# Binding an arginine-rich surface on YybR

Arginines crowd this site on YybR, a putative bacterial HTH-type transcriptional regulator, with aromatic, aliphatic and polar side chains between them. A binder must cover this mixed surface while compensating for the water it strips from charged groups.

Target sequence: MKTAKEGMISSDRHVEVTTPMAEDTVTAMNDGVDEWVANDFAGSCPVRDVLDRIGDKWSVLVILRLGRRTERFRQLLRAVDGISQRMLTVTLRGLERDGLVHREVQPTSPPTVEYSLTPLGQSLLSHITGLATWAVAQEADIKSARQDYDNKHDQA

Starting 78-residue minibinder: SAREEFERRLFRLLRRNASPEIYDRLIDEMESSGVFSPSETADDFDDFFMATNDPEYLAVFFALDDDDKDELVELLDD

A model of the two together, with the target as the first chain:
């Protein structure tokens, strides 16, 4: 992929992700993403960082839960089915490091710790919610397409 | 009482999973922080470790079996 001009057309056949935005914002975002694609996804890029975060199952589930209210550690542990205490700790640290989650230590005796979404985390949540809604709406069609593929390739 | 049983099981689990020096320090800090007070809940136990954020204490916390921690929590839940 030496340039993005021709490659962008072929990569759009299976995944179409568009969001209506103000014309100035769309142009600025397209320039950055187009350049990244044109460079064969090379280099440090905020798009890759966000994709890594939303590709982490536990990070997404924690963000979704915190979108409803502020939670304490064990409240999150109970809410996110199947997460271990170690994995929840690692997940929360990563979200805090990325500026998506705020960790507040209350001056109580004993101390309590509360986790909430930052404004940046709330902004990301809106996009995660859109993706989650799409996944739920398309589940039957995806399952049907998978079945059709498996039927065509079952030559045992 | 349920509280005395909670403390007995907790001390046993911490003793099994921490060096004697870490165990003594951890118990002292938990006592002084109020974790053993009669008004404590299961959430307060976890929050002690999350608030102190001490790597030696967190190593003990993660070494405890999740089932053991859930059993302790049940002794304090209403």
């Amino acid at each position: 992929m030496k340039t993005a001009k021709e490659g962008m057309i072929s990569s759009d056949r299976h995944v179409e992700v568009t969001t209506p935005m103000a014309e100035d914002t769309v142009t600025a975002m397209n320039d950055g993403v187009d350049e990244w694609v044109a460079n064969d996804f090379a280099g440090s890029c905020p798009v890759r960082d966000v994709l890594d975060r939303i590709g982490d199952k536990w990070s997404v589930l924690v963000i979704l839960r915190l979108g409803r209210r502020t939670e304490r550690f064990r409240q999150l542990l109970r809410a996110v089915d199947g997460i271990s205490q170690r994995m929840l700790t690692v997940t929360l640290r990563g979200l805090e490091r990325d500026g998506l989650v705020h960790r507040e230590v209350q001056p109580t005796s004993p101390p309590t710790v509360e986790y909430s979404l930052t404004p940046l985390g709330q902004s990301l949540l809106s996009h995660i919610t859109g993706l989650a809604t799409w996944a739920v709406a398309q589940e039957a069609d995806i399952k049907s397409a998978r079945q059709d593929y498996d039927n065509k390739h079952d030559q045992a | 009482s349920a509280r005395e049983e909670f403390e007995r099981r907790l001390f046993r689990l911490l003793r099994r999973n921490a060096s004697p020096e870490i165990y003594d320090r951890l118990i002292d800090e938990m006592e002084s922080s109020g974790v053993f007070s009669p008004s404590e809940t299961a959430d307060d136990f976890d929050d002690f470790f999350m608030a102190t954020n001490d790597p030696e204490y967190l190593a003990v916390f993660f070494a405890l079996d999740d089932d053991d921690k859930d059993e302790l929590v049940e002794l304090l839940d209403d």

All structures and binding outcomes here are predicted, and none is measured. Each mutant is compared with the baseline, the best design so far. Residues belong to the binder unless marked as the target's.

## V35E + M50F

What follows from a loop carboxylate and an aromatic ring in helix 3?

Predicted binding is reduced. Neither this mutant nor the starting design docks reliably, so contacts offer no explanation.

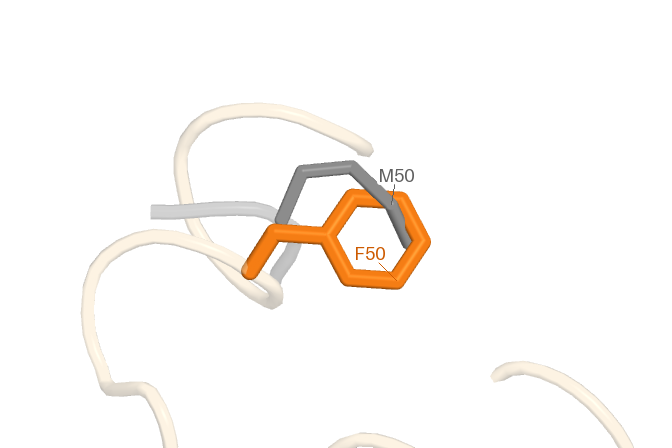
M50F, with the old binder overlaid on the new pose: old side chain gray, new orange, and target residues blue when near enough to draw (none here). The close-ups each come from a single predicted structure, whose polar contacts are dashed; the text counts only contacts that most of the models share.

## I22T + F62D

How do polar replacements for hydrophobic residues in helices 2 and 4 fare?

Predicted affinity is lower. There is still no dependable pose to interpret.

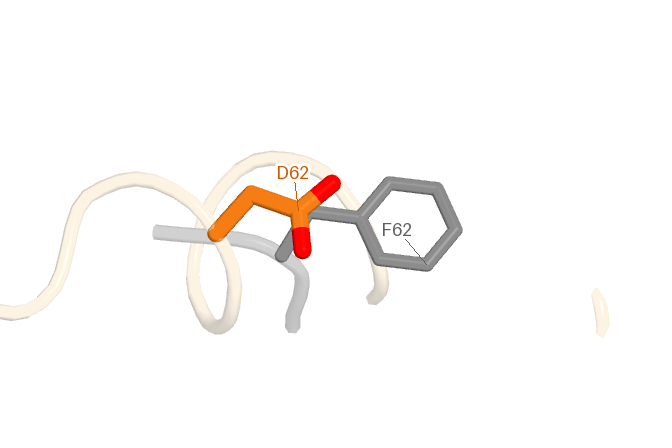
F62D, with the old binder overlaid on the new pose and no target residue nearby.

## K69D + V73I

What if helix 5 reverses a charge and gains a methylene group?

The modelled interaction gets weaker. The binder's placement remains uncertain, as does the cause.

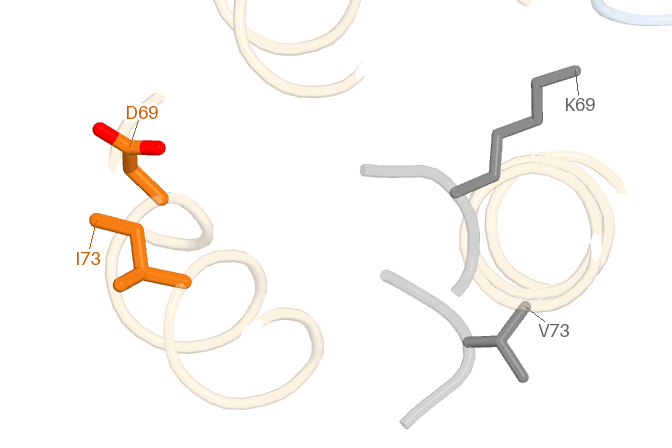
K69D + V73I, with the old binder overlaid on the new pose and no target residue nearby.

## M50Q + A51S

What happens when two neighbors in helix 3 turn polar?

Predicted binding is greatly improved, and this mutant becomes the baseline. A defined pose emerges: Q50 rests against target F73 and V113 and hydrogen-bonds to target T89 and Y115, with backbone bonds to target R93 and R103. S51 meets target V105 and P111. Packing combined with directional bonds plausibly anchors the helix, though neither mutation can be credited alone.

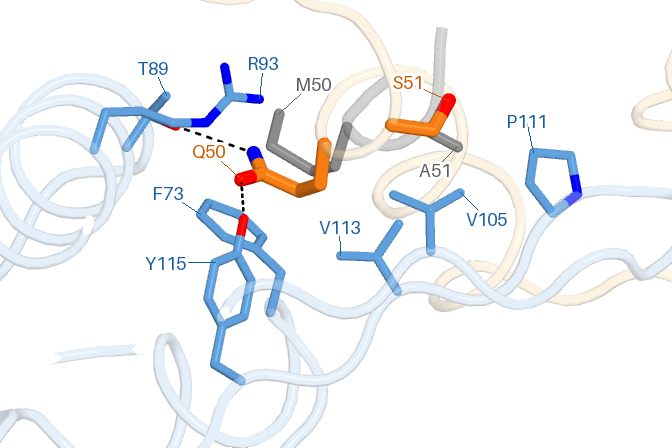
M50Q + A51S among target F73, T89, V105, P111 and Y115.

## N53D + F62N

How does the binder respond to a loop acid and an amide in helix 4?

Predicted affinity is far lower, and the pose becomes unreliable. In the baseline, N53 hydrogen-bonds to target R93 and R103, while F62 covers target R86, T89 and V90. Aspartate might suit the arginines, but asparagine probably cannot replace the ring's broad surface.

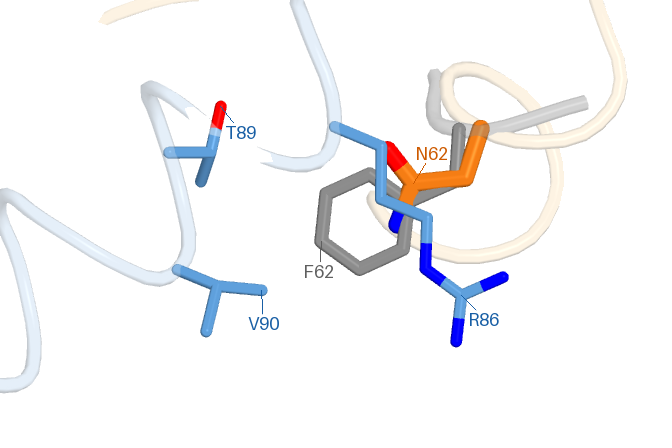
F62N overlaid on the earlier pose, beside target R86, T89 and V90.

## R12E + E40L

What comes of reversing a helix 1 charge and making a loop residue hydrophobic?

The modelled interaction gets stronger, so both mutations are kept. Unlike E40, L40 touches target P110, whose nonpolar ring suits leucine. Position 12 makes no lasting contact either way, although added negative charge could help at a distance. D70 also replaces K69 as a hydrogen-bond partner of target Q85.

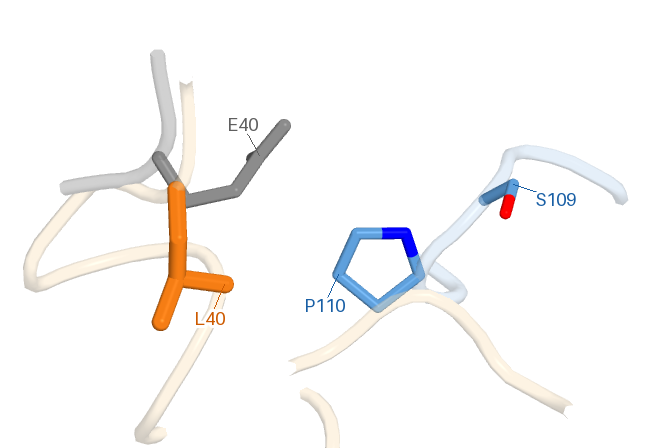
E40L near target S109 and P110.

## D43E + L58M

Do longer side chains in helices 3 and 4 matter?

Predicted binding is essentially unchanged, and the baseline stays. E43 retains contact with target R72 and adds a salt bridge to target R78, while residue 58 shifts from target R93 to T89. The new ion pair may barely repay its cost in lost hydration and flexibility.

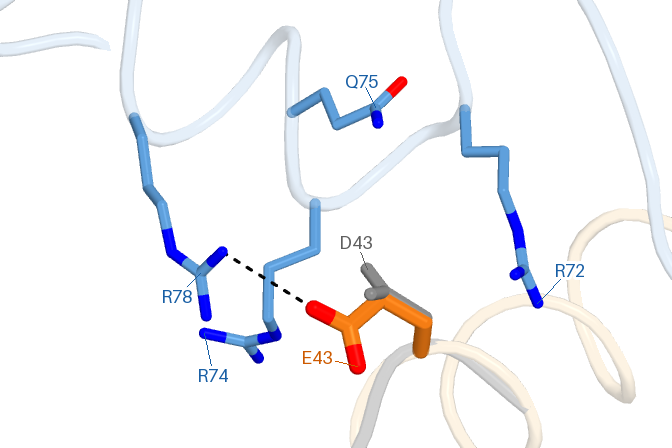
D43E near target R72, R74 and R78.

## D46F + Q50E

What if helix 3 trades an acid for a ring and gains an acid one turn later?

Predicted affinity is about the same, and neither mutation is kept. F46 gives up a salt bridge to target R74 but lies against target F73, R74 and Q85, while D43 takes over the bridge. E50 preserves glutamine's hydrogen bonds. These exchanges appear to balance.

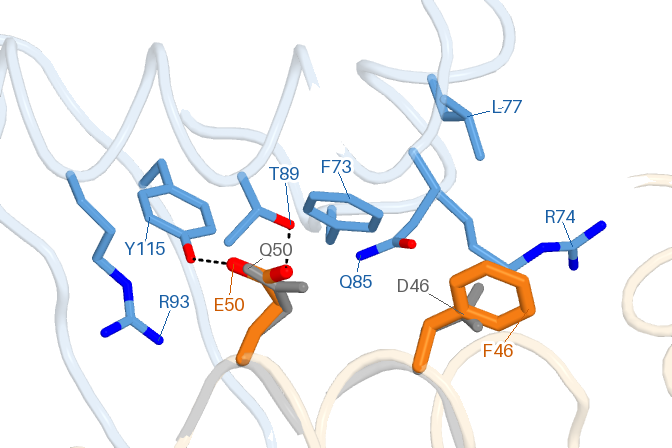
D46F + Q50E among target F73, R74, Q85, T89 and Y115.

## G34L + Q50W

What does extra bulk in a loop and helix 3 do?

The modelled interaction gets much weaker, with no trustworthy pose. Tryptophan may not fit where Q50 bonds to target T89 and Y115. Leucine may also strain the loop where G34 grazes target S109 and P110.

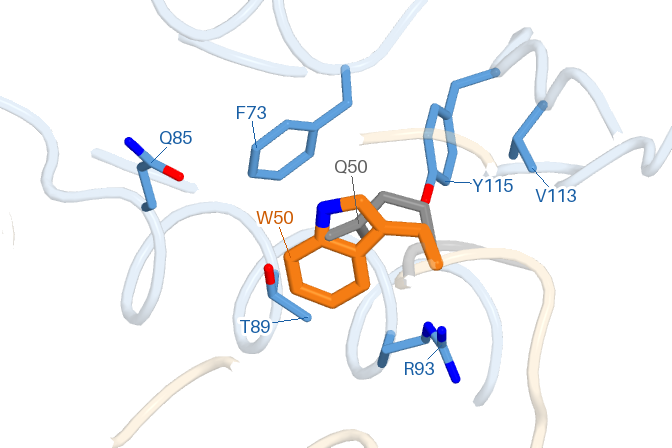
Q50W overlaid on the earlier pose, among target F73, T89, V113 and Y115.

## D47T + D66G

How does removing a carboxylate from each of helices 3 and 4 play out?

Predicted binding is sharply reduced. D47 pairs with target R72 and hydrogen-bonds to the backbone of target V113; T47 loses the salt bridge and bonds to the backbone of target P111 instead. G66 loses aspartate's contacts with target Q85 and may loosen its helix. Either loss could matter.

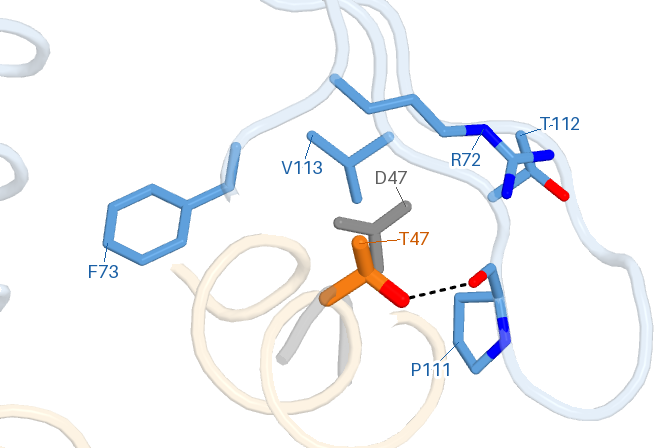
D47T near target R72, P111 and V113.

## S51H + F62W

What happens when two interface residues grow?

Predicted affinity is much lower. H51 still meets target V105 and P111, but W62 misses target V90, which F62 reaches. Hydrogen bonds from Q50 to target Y115 and from N53 to target R103 also disappear, suggesting that the bulk displaces neighbors.

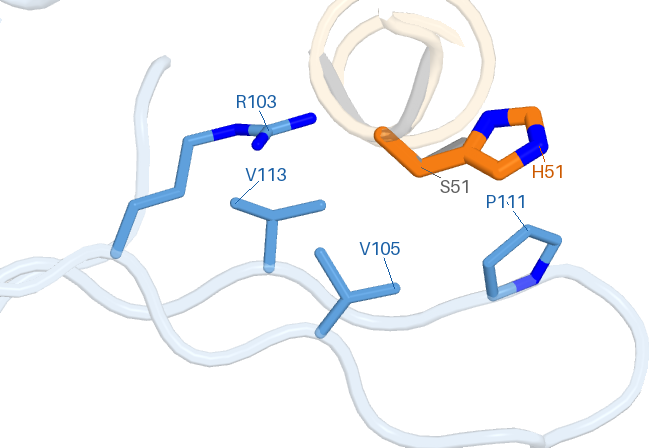
S51H beside target R103, V105 and P111.

## F62N + V73I

What results from an amide in helix 4 and a larger branched residue in helix 5?

Predicted binding is greatly reduced, and docking becomes uncertain. V73 only brushes target R74, so losing the F62 ring from target R86, T89 and V90 is the likelier cause.

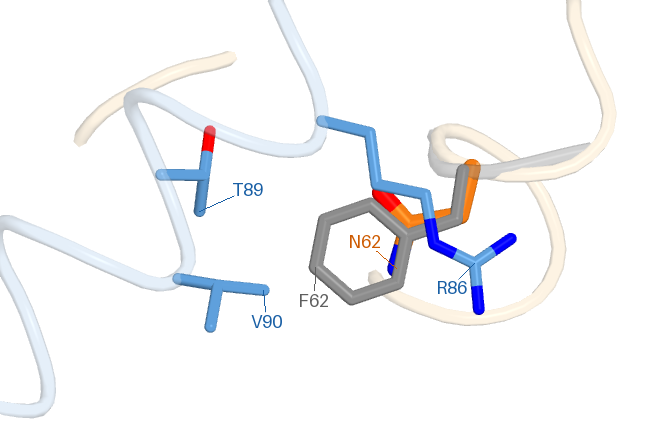
F62N superimposed on the earlier pose, with target R86, T89 and V90.

## G34E + V35H

How do two larger, polar loop residues affect the complex?

The modelled interaction gets far weaker, leaving no reliable pose. The original residues only skim the target's S109–P110 loop, so lost contacts explain little. The binder's loop may need glycine's flexibility.

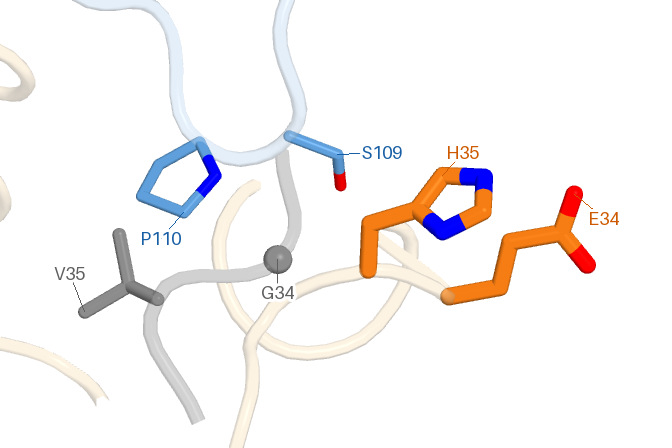
G34E + V35H overlaid on the earlier pose, near target S109 and P110.

## Q50M + D65F

What if methionine returns to helix 3 while helix 4 gains a ring?

Predicted affinity is higher, making this the baseline. M50 gives up glutamine's side-chain hydrogen bonds but keeps the backbone ones and nestles against target F73, T89 and V113. Where D65 has no lasting contact, F65 reaches target Q85 and R86. Broader packing plausibly outweighs the lost bonds.

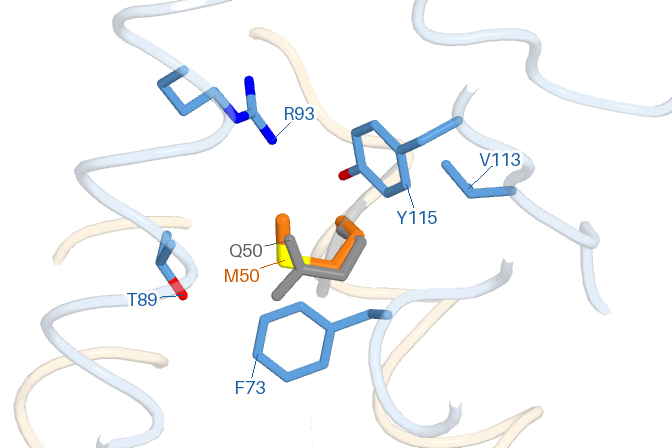
Q50M among target F73, T89, V113 and Y115.

## S37I + F62N

How does a hydrophobic loop residue combine with asparagine at 62?

Predicted binding is heavily reduced, and the binder cannot be placed confidently. S37 has no regular target partner, whereas F62 covers target R86, T89 and V90, again implicating the missing ring.

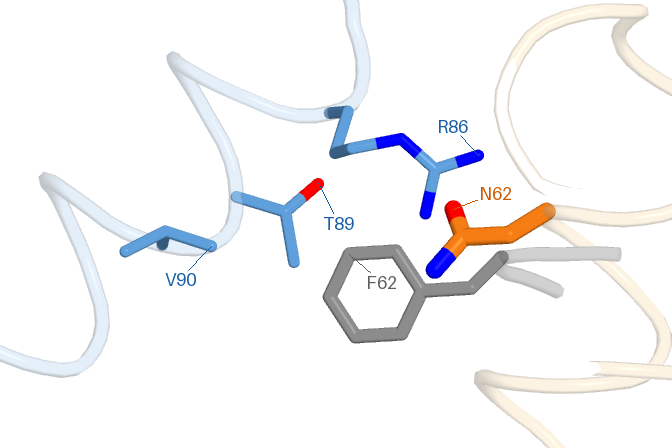
F62N laid over the earlier pose, facing target R86, T89 and V90.

## D44Q + F62N

What do amides at interface positions in helices 3 and 4 bring?

The modelled interaction gets much weaker. Q44 still touches target P110 but lacks aspartate's salt bridge to target R72. N62 holds target R86 while losing target T89 and V90. Lost charge pairing and lost packing may both contribute.

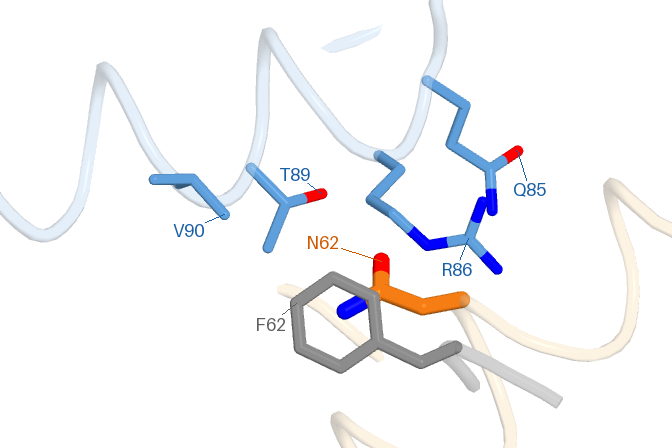
F62N beside target Q85, R86, T89 and V90.

## A59N + F62N

What about two asparagines in helix 4?

Predicted affinity is far lower. Position 59 has no steady partner before or after, while N62 again falls short of target T89 and V90. F62N is never tested alone, but every mutant carrying it suffers badly, suggesting that the ring matters.

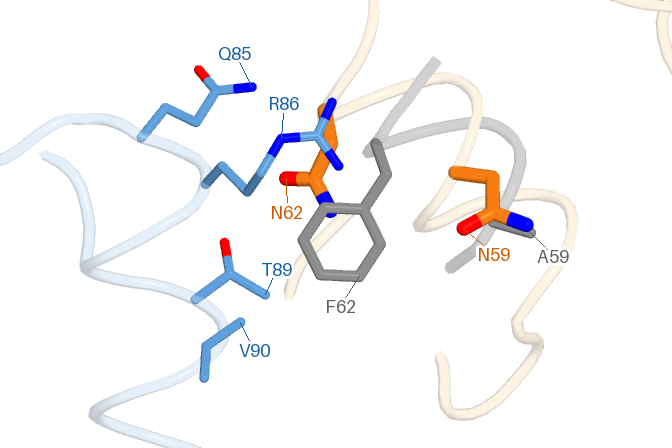
A59N + F62N with target Q85, R86, T89 and V90.

## A42I + T52V

How do branched hydrophobic residues fare in helix 3 and the following loop?

Predicted binding is strongly reduced. I42 touches target R74 as alanine does, but D43 loses its salt bridge to that arginine. Residues 50 and 52 both lose backbone bonds to target R93, so threonine's hydroxyl may help shape the loop.

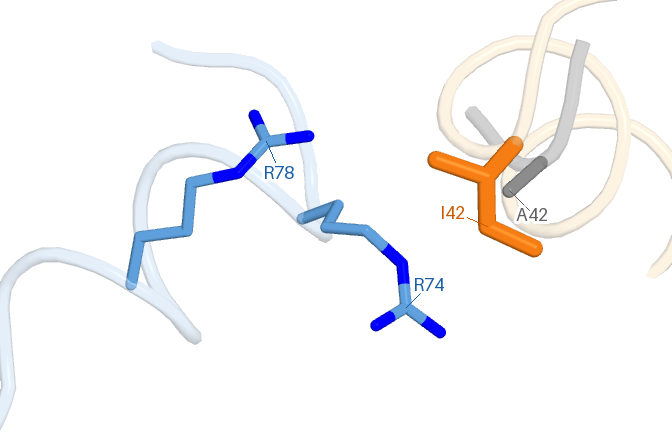
A42I near target R74 and R78.

## A42I + M50Q

What if the same isoleucine accompanies glutamine at 50?

The modelled interaction gets weaker. Q50 regains hydrogen bonds to target T89 and Y115, and I42 still meets target R74, but the D43 salt bridge to that arginine disappears again. Isoleucine may disturb this ion pair, although its effect is not isolated.

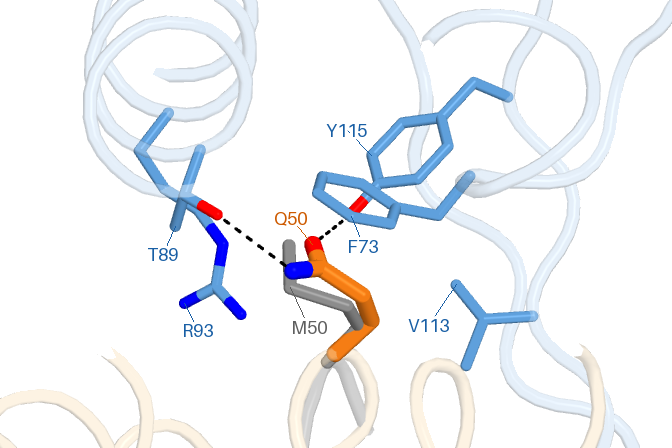
M50Q among target F73, T89, V113 and Y115.

## R12E + E40L + A51S + D65F

The best design overall comes from the Q50M + D65F mutant and differs from the start by these four mutations. Its predicted binding is greatly improved over the starting design, with a confidently modelled interface.

Final sequence: SAREEFERRLFELLRRNASPEIYDRLIDEMESSGVFSPSLTADDFDDFFMSTNDPEYLAVFFALFDDDKDELVELLDD

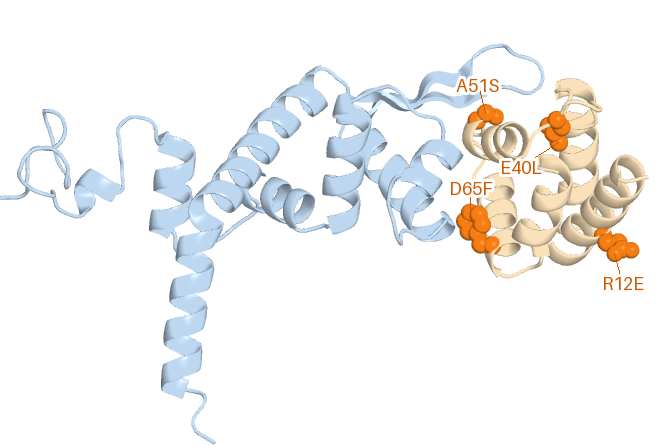
The final complex, with the target pale blue, the binder pale orange and side chains that differ from the start as orange spheres.

## What YybR asks of a binder

The predictions favor nonpolar packing bordered by carboxylates. In helix 3, D44 and D47 pair with target R72, while D43 and D46 pair with target R74 and appear more adaptable. Position 50 suits a medium-sized, flexible side chain against target F73 and V113: methionine, glutamine or glutamate, depending on the accompanying mutations. Small, polar S51, T52 and N53 support hydrogen bonds to target R93 and R103.

In helix 4, the models favor phenylalanine at 62 over target R86, T89 and V90, with F65 extending the packing to target Q85 and D66 pairing with target R86.

Because mutations come in pairs, individual blame remains an inference. Still, the predictions argue against making 62 polar or larger, placing large rings at 50 or 51, neutralizing 44, 47 or 66, putting branched hydrophobic residues at 42 or 52, and replacing G34 or V35.